Designing a nanobody against the pyrin domain of mouse interferon-activable protein 208

A mostly helical surface that mixes hydrophobic side chains with polar groups and charges of both signs poses a chemical problem: a binder must cover the oily patches while making up for the water it strips from their neighbours. The site considered here, on the pyrin domain of mouse interferon-activable protein 208, is such a surface, and the binder is a nanobody. Nothing below rests on measurement; structures and outcomes alike are computed predictions.

Target sequence: MVNYYKQIVLLSGLEYMNDYNFRALKSLLNHDLKLTKNMQDDYDRIKIADLMEEKFPEDAGLSKLIEVCEDIPELAARVDILRKEMEK

Starting nanobody: EVQLVESGGGLVQPGGSLTLSCAASGFTVSDYLMAWYRQAPGKKRELVAFINSIDSIIYMDSVKGRFTISRDNAKNSVYLQMNSLRAEDTAVYYCAARASDLPGMSWGQGTLVTVSS

The two are predicted to dock like this:
């Protein structure tokens, strides 16, 4: 039902990010996920993947992840990988 | 219309300090994610710092402890205080803003910072 895209978001996306890129990602997703300050500080990659699955139907969470990662220059190669995973 | 105007760049010696300013119009800086990026000639653009609408701040590792991003809501402006400047900080610095409901950033024209003896 929803685990396929959550698996890609988590295992091909969030888990490959260092702490700096992950914090930048959470800052970019603040409005979409309605993160409080405590959530911004405390949520790990698994909790963010769960929240994205709850908020975004089907492949929309993966599409959102790709969109916001384009604003993080260090993740350019990761964006290419995520796009290829989305096409499968 | 969203408009961002950077100022404060210039020539400075290593170890020196500069304050960059970004004056915003067409939106309220406290409602947006505000960022500084930089790009040296022939290099990829780098994310230097974010401050989002809930005041969560991030910095790239190489500038932590030397640079401070801040927001002045009364002046609708964002700042980058740069201390202990190094030659590798030489770049064009860009202010950027991201609306929550639009993909991508709106960009200023940039301000040049040169760190040289």
């Amino acid at each position: 039902m929803v685990n396929y895209y959550k698996q890609i978001v988590l295992l091909s996306g969030l888990e490959y990010m260092n702490d700096y890129n992950f914090r930048a990602l959470k800052s970019l997703l603040n409005h979409d996920l309605k993160l409080t300050k405590n959530m911004q500080d405390d949520y790990d990659r698994i909790k963010i993947a769960d929240l994205m699955e709850e908020k975004f139907p089907e492949d929309a969470g993966l599409s959102k992840l790709i969109e916001v990662c384009e604003d993080i220059p260090e993740l350019a190669a990761r964006v290419d990988i995520l796009r290829k995973e989305m096409e499968k | 219309e969203v408009q961002l105007v950077e100022s404060g760049g210039g020539l400075v010696q290593p170890g020196g300090s500069l304050t960059l300013s970004c004056a915003a119009s067409g939106f309220t800086v406290s409602d947006y994610l505000m960022a500084w990026y930089r790009q040296a000639p022939g290099k990829k653009r780098e994310l230097v710092a974010f401050i989002n609408s809930i005041d969560s701040i991030i910095y790239m590792d190489s500038v932590k402890g030397r640079f401070t991003i801040s927001r002045d809501n009364a002046k609708n402006s964002v700042y980058l205080q740069m201390n202990s400047l190094r030659a590798e900080d030489t770049a064009v610095y860009y202010c950027a803003a991201r609306a929550s409901d639009l993909p991508g950033m709106s960009w200023g024209q940039g301000t040049l910072v040169t760190v040289s003896s």

Numbering is sequential along each chain and follows no antibody scheme. Residues belong to the nanobody unless marked as the target's. Each candidate is made from, and compared with, the incumbent, the best design so far. The nanobody's binding loops are CDR1, CDR2 and CDR3.

Do leucine 33 to serine, serine 100 to tyrosine and proline 103 to asparagine bring a gain of affinity?

Prediction: No, modelled affinity falls sharply. In the incumbent, Leu33 of CDR1 rests against target Ser27 and Leu28, while Ser100 and Pro103 of CDR3 meet target His31 and Glu67 respectively. Serine may leave a hydrophobic patch uncovered, but the candidate has no reliable binding geometry to inspect.

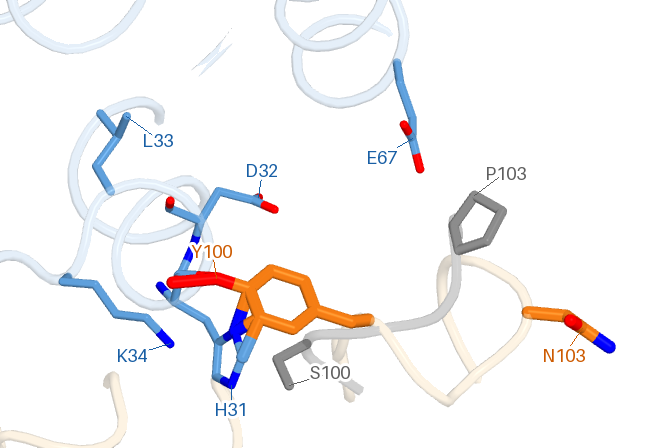
Serine 100 to tyrosine and proline 103 to asparagine near target His31 and Glu67, with old side chains gray, new ones orange and target residues blue. These views use one predicted model apiece and draw its polar contacts as dashes; only those that persist from model to model count as bonds in the text.

What is the binding outcome of isoleucine 54 to serine, arginine 98 to histidine and serine 100 to tyrosine?

Prediction: Severely impaired binding is expected, and the complex cannot be placed with confidence. The incumbent's Ile54, in CDR2, touches target Asn30, and Arg98, in CDR3, forms salt bridges with target Glu67 and Asp71. Shorter, mostly neutral histidine probably cannot replace those bridges.

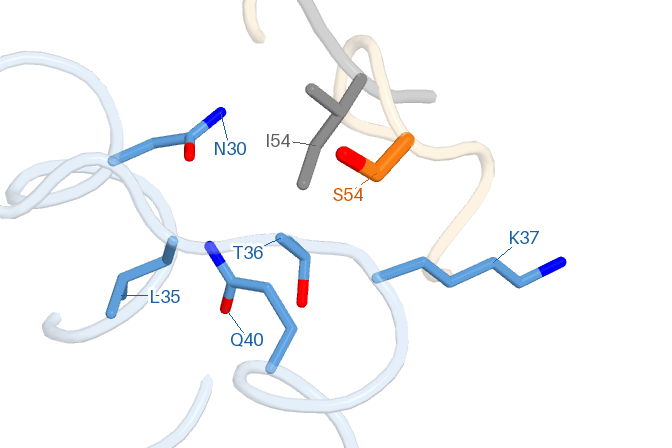
Isoleucine 54 to serine beside target Asn30, Lys37 and Gln40.

How do leucine 33 to phenylalanine, isoleucine 54 to valine and methionine 105 to arginine affect binding?

Prediction: Favourably; computed binding improves, and all three are carried forward. Phe33 still covers target Ser27 and Leu28, while Val54 meets target Lys37 and Gln40 as well as Asn30. Where methionine simply lay against target Asp71, Arg105 of CDR3 forms salt bridges with it and target Glu70. Charge pairing and packing could both contribute.

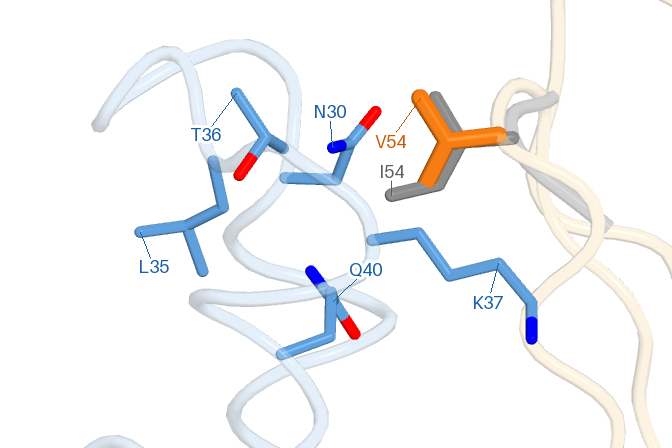
Isoleucine 54 to valine beside target Asn30, Lys37 and Gln40.

What do serine 53 to aspartate, serine 56 to threonine and isoleucine 58 to glycine do to affinity?

Prediction: They raise predicted affinity, making this CDR2 variant the incumbent. Asp53 keeps the hydrogen bond to target Asn30, and position 56 shifts from target Gln40 to Arg23. Gly58 gives up most contact with target Tyr20 and Arg23, but the Ile57 backbone gains a hydrogen bond to that arginine. Removing bulk may let the strand settle closer.

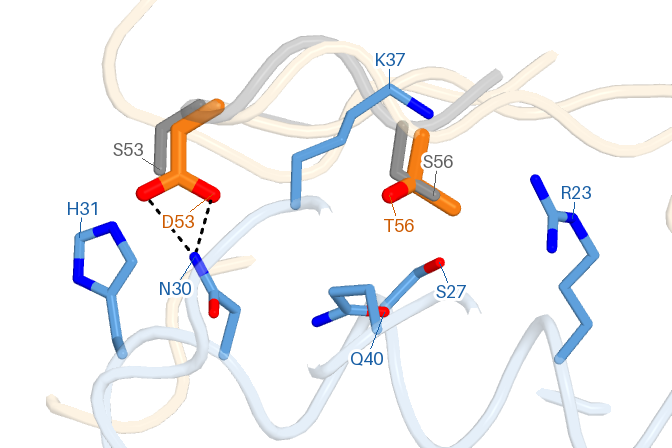
Serine 56 to threonine and serine 53 to aspartate near target Arg23, Asn30 and Gln40.

Would a candidate with valine 54 to leucine, aspartate 55 to glycine and arginine 105 to phenylalanine outcompete the incumbent?

Prediction: No, it is expected to lose. Leu54 adds target Asn30 and Thr36 to valine's contact with target Lys37, and position 55 stays peripheral. Phe105 loses the salt bridge to target Asp71 and finds no lasting partner, which may outweigh the added packing.

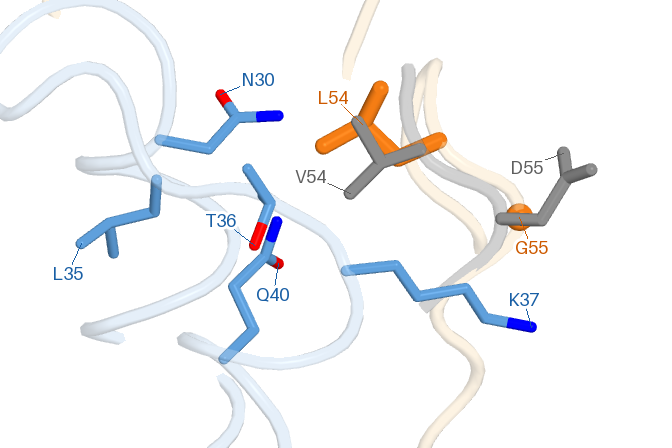
Valine 54 to leucine and aspartate 55 to glycine near target Asn30, Thr36 and Lys37.

Do valine 29 to isoleucine, aspartate 31 to asparagine and leucine 102 to threonine increase affinity?

Prediction: No, modelled affinity is essentially unchanged, and the incumbent stays. In CDR1, position 29 remains off the interface and Asn31 loses a backbone hydrogen bond to target His31. Thr102 in CDR3 only grazes target Glu67. New hydrogen bonds elsewhere, to target Tyr20 and Gln40, may offset the loss.

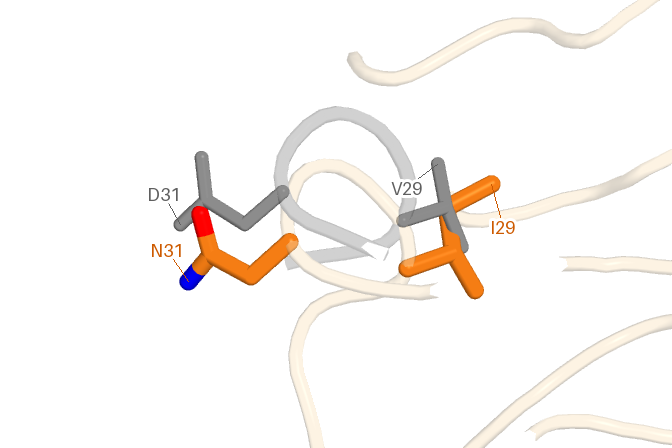
Aspartate 31 to asparagine and valine 29 to isoleucine, with no target residue close enough to draw.

What binding outcome follows phenylalanine 33 to isoleucine, asparagine 52 to threonine and threonine 56 to tryptophan?

Prediction: Computed binding is greatly impaired, with no dependable pose. The incumbent's Phe33 and Asn52 both touch target Ser27, the asparagine hydrogen bonding to its backbone, and Thr56 leans on target Arg23. Branched replacements might fit poorly, or tryptophan might crowd CDR2; neither possibility is isolated.

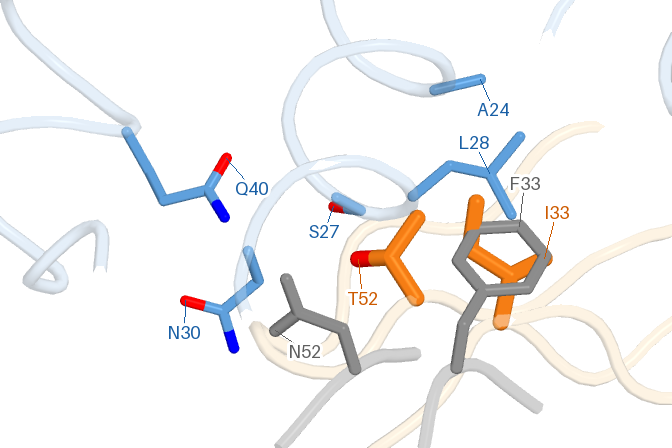
Phenylalanine 33 to isoleucine and asparagine 52 to threonine near target Ser27 and Leu28.

What effect do aspartate 31 to asparagine, aspartate 101 to serine and leucine 102 to threonine have on binding?

Prediction: A neutral one; expected binding is about the same, and none is kept. Asn31 lets go of target His31, while Ser101 lies against it more closely than aspartate did. Position 102 remains without a steady partner. The exchange appears roughly even.

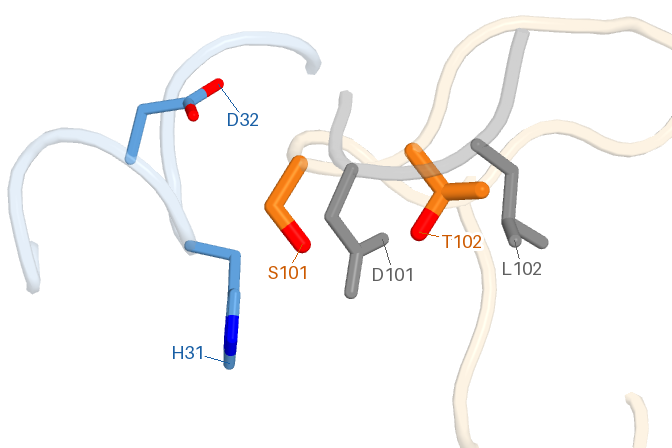
Aspartate 101 to serine and leucine 102 to threonine near target His31 and Asp32.

What happens to affinity with aspartate 31 to asparagine, alanine 99 to proline and leucine 102 to threonine?

Prediction: Modelled affinity rises slightly, and this candidate becomes the incumbent. Asn31 retains the backbone hydrogen bond to target His31, Thr102 stays off the interface, and Pro99 meets that histidine where alanine made no lasting contact. Proline may also stiffen CDR3. It is the likeliest contributor, since the other two mutations appear in neutral candidates, though it is not tested alone.

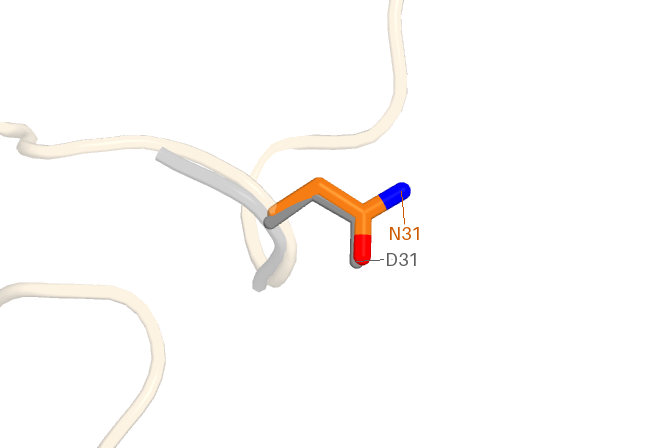
Aspartate 31 to asparagine, with no target residue near enough to show.

Would asparagine 31 to aspartate, phenylalanine 33 to leucine and threonine 56 to asparagine let a candidate outcompete the incumbent?

Prediction: No, it is predicted to lose. Asn56 turns glancing contacts into hydrogen bonds with target Arg23, Ser27 and Gln40, and Leu33 keeps phenylalanine's partners. However, Asp31 releases target His31, and packing elsewhere on target Leu28, Asp71 and Pro73 diminishes. Exposed hydrogen bonds compete with water and may not repay these losses.

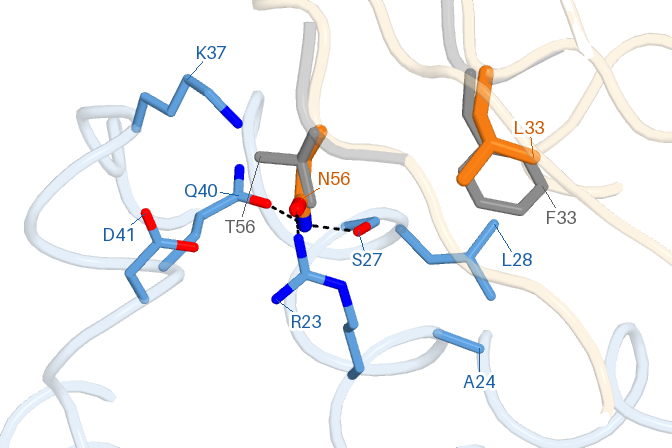
Threonine 56 to asparagine and phenylalanine 33 to leucine near target Arg23, Ser27, Leu28 and Gln40.

Are phenylalanine 50 to tyrosine, aspartate 53 to leucine and glycine 58 to tryptophan a gain-of-affinity combination?

Prediction: No, computed affinity drops steeply, and no trustworthy complex emerges. The incumbent's Phe50 sits against target Tyr20, Arg23, Ala24 and Ser27, with Gly58 at the edge of that patch. An added hydroxyl and a bulky indole could overcrowd it, while leucine's side chain cannot hydrogen bond to target Asn30 as Asp53 does.

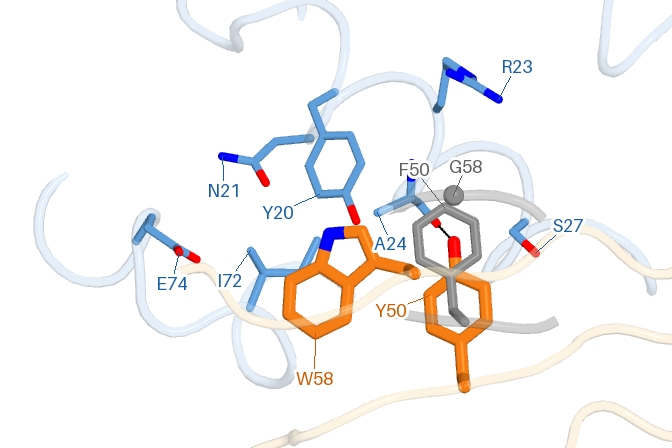
Phenylalanine 50 to tyrosine and glycine 58 to tryptophan near target Tyr20, Arg23 and Ala24.

How does binding fare with asparagine 52 to glutamine, valine 54 to proline and threonine 56 to aspartate?

Prediction: Modelled binding is heavily impaired. Asp56 gains a salt bridge to target Arg23, Gln52 hydrogen bonds to target Ser27, and Pro54 still touches target Lys37. Yet Asn31 and Asp53 lose their hydrogen bonds to target His31 and Asn30. CDR2 may be distorted, but the contacts hardly explain so large a decline.

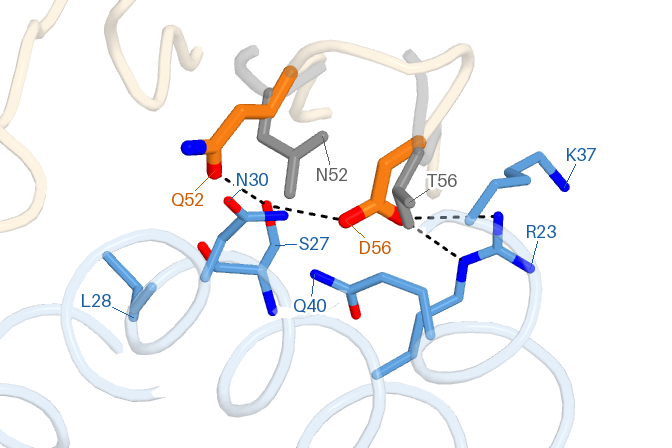
Asparagine 52 to glutamine and threonine 56 to aspartate near target Arg23, Ser27 and Asn30.

What is the effect on binding of aspartate 53 to leucine, aspartate 55 to tyrosine and isoleucine 57 to threonine?

Prediction: Unfavourable; predicted binding suffers. Leu53 touches target Asn30 without the former hydrogen bond, and Tyr55 loses a backbone bond to target Lys37. Thr57 preserves the backbone bond to target Arg23. This polar stretch of the target probably suits the aspartates better than larger, oilier residues.

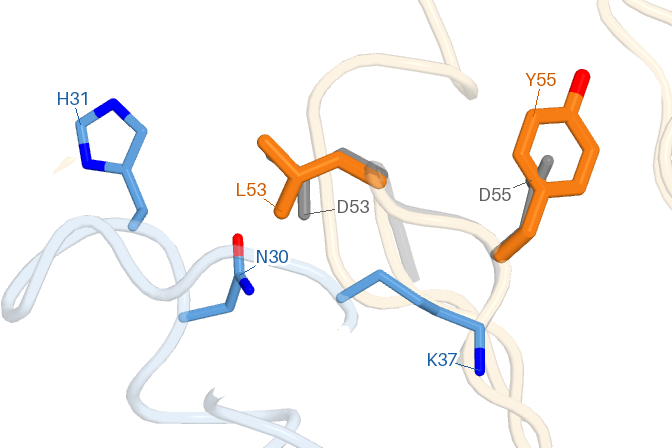
Aspartate 53 to leucine and aspartate 55 to tyrosine near target Asn30, His31 and Lys37.

What do phenylalanine 33 to methionine, valine 54 to serine and threonine 56 to glutamine do to affinity?

Prediction: They greatly reduce expected affinity. Met33 keeps the same partners and Gln56 settles against target Gln40, but Ser54 loses valine's contact with target Lys37. Tyr37 and Arg98 also lose packing on target Asp71 and Leu28 respectively. Flexible methionine and small, polar serine may make a looser interface.

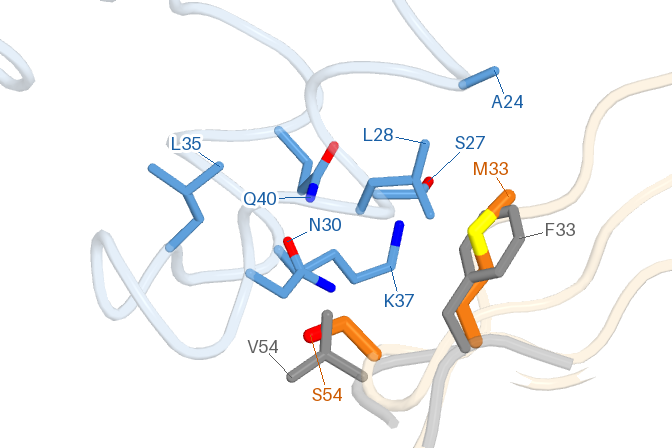
Phenylalanine 33 to methionine and valine 54 to serine near target Ser27, Leu28 and Lys37.

Would a candidate with asparagine 31 to aspartate, valine 54 to leucine and threonine 56 to asparagine outcompete the incumbent?

Prediction: Plausibly not; they look evenly matched in the model, and the incumbent stays. Asp31 loses the backbone bond to target His31, Leu54 trades target Lys37 for Asn30, Thr36 and Gln40, and Asn56 gains hydrogen bonds to target Lys37 and Gln40. Asp31 and Asn56 fare worse alongside Leu33, suggesting that Phe33 matters, unless Leu54 compensates here.

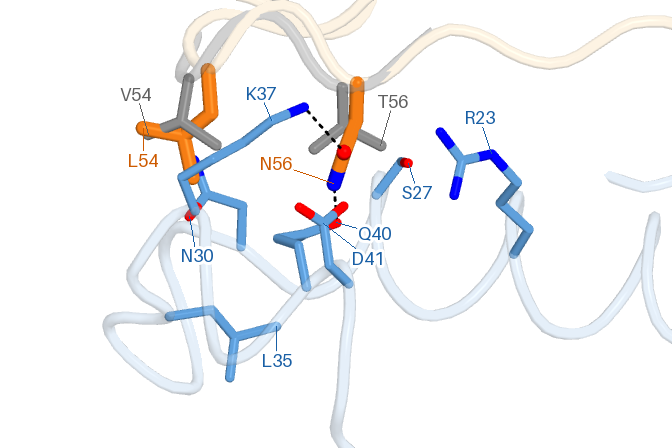
Valine 54 to leucine and threonine 56 to asparagine near target Asn30, Lys37 and Gln40.

The best design overall carries Asn31, Phe33, Asp53, Val54, Thr56, Gly58, Pro99, Thr102 and Arg105. Its interface is confidently modelled, and its predicted binding is far better than that of the starting nanobody.

Final sequence: EVQLVESGGGLVQPGGSLTLSCAASGFTVSNYFMAWYRQAPGKKRELVAFINDVDTIGYMDSVKGRFTISRDNAKNSVYLQMNSLRAEDTAVYYCAARPSDTPGRSWGQGTLVTVSS

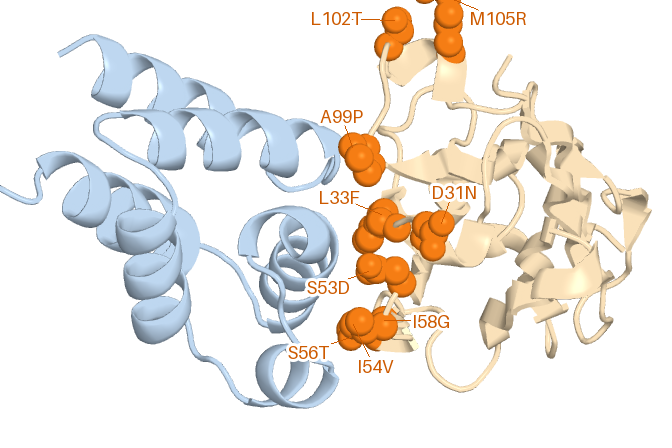
The whole final complex, with the target pale blue, the binder pale orange and side chains that differ from the start as orange spheres.

For this target, the predictions favour hydrophobic cover bordered by hydrogen bonds. Aromatic Phe33 and Phe50 cover the target's helical face from Tyr20 to Leu28. The framework contributes too, with Leu47 and Met60 on target Tyr20, and Tyr37 and Arg45 on target Pro73. In CDR2, short polar Asn52 and Asp53 bond to target Ser27 and Asn30, an aliphatic residue suits position 54, and glycine at 58 may help the neighbouring backbone reach target Arg23.

In CDR3, the predictions favour Arg98 paired with target Asp71 and, more tentatively, Pro99 against target His31. Arginine also appears suitable at 105, although its salt bridges are not among the final design's steady contacts. They disfavour combinations that replace Phe33, Phe50, Asn52 or either CDR3 arginine, or that place leucine at 53, serine or proline at 54, or tryptophan at 56 or 58. Because the mutations come in groups, each preference is an inference, and an extra hydrogen bond or salt bridge does not guarantee better predicted binding.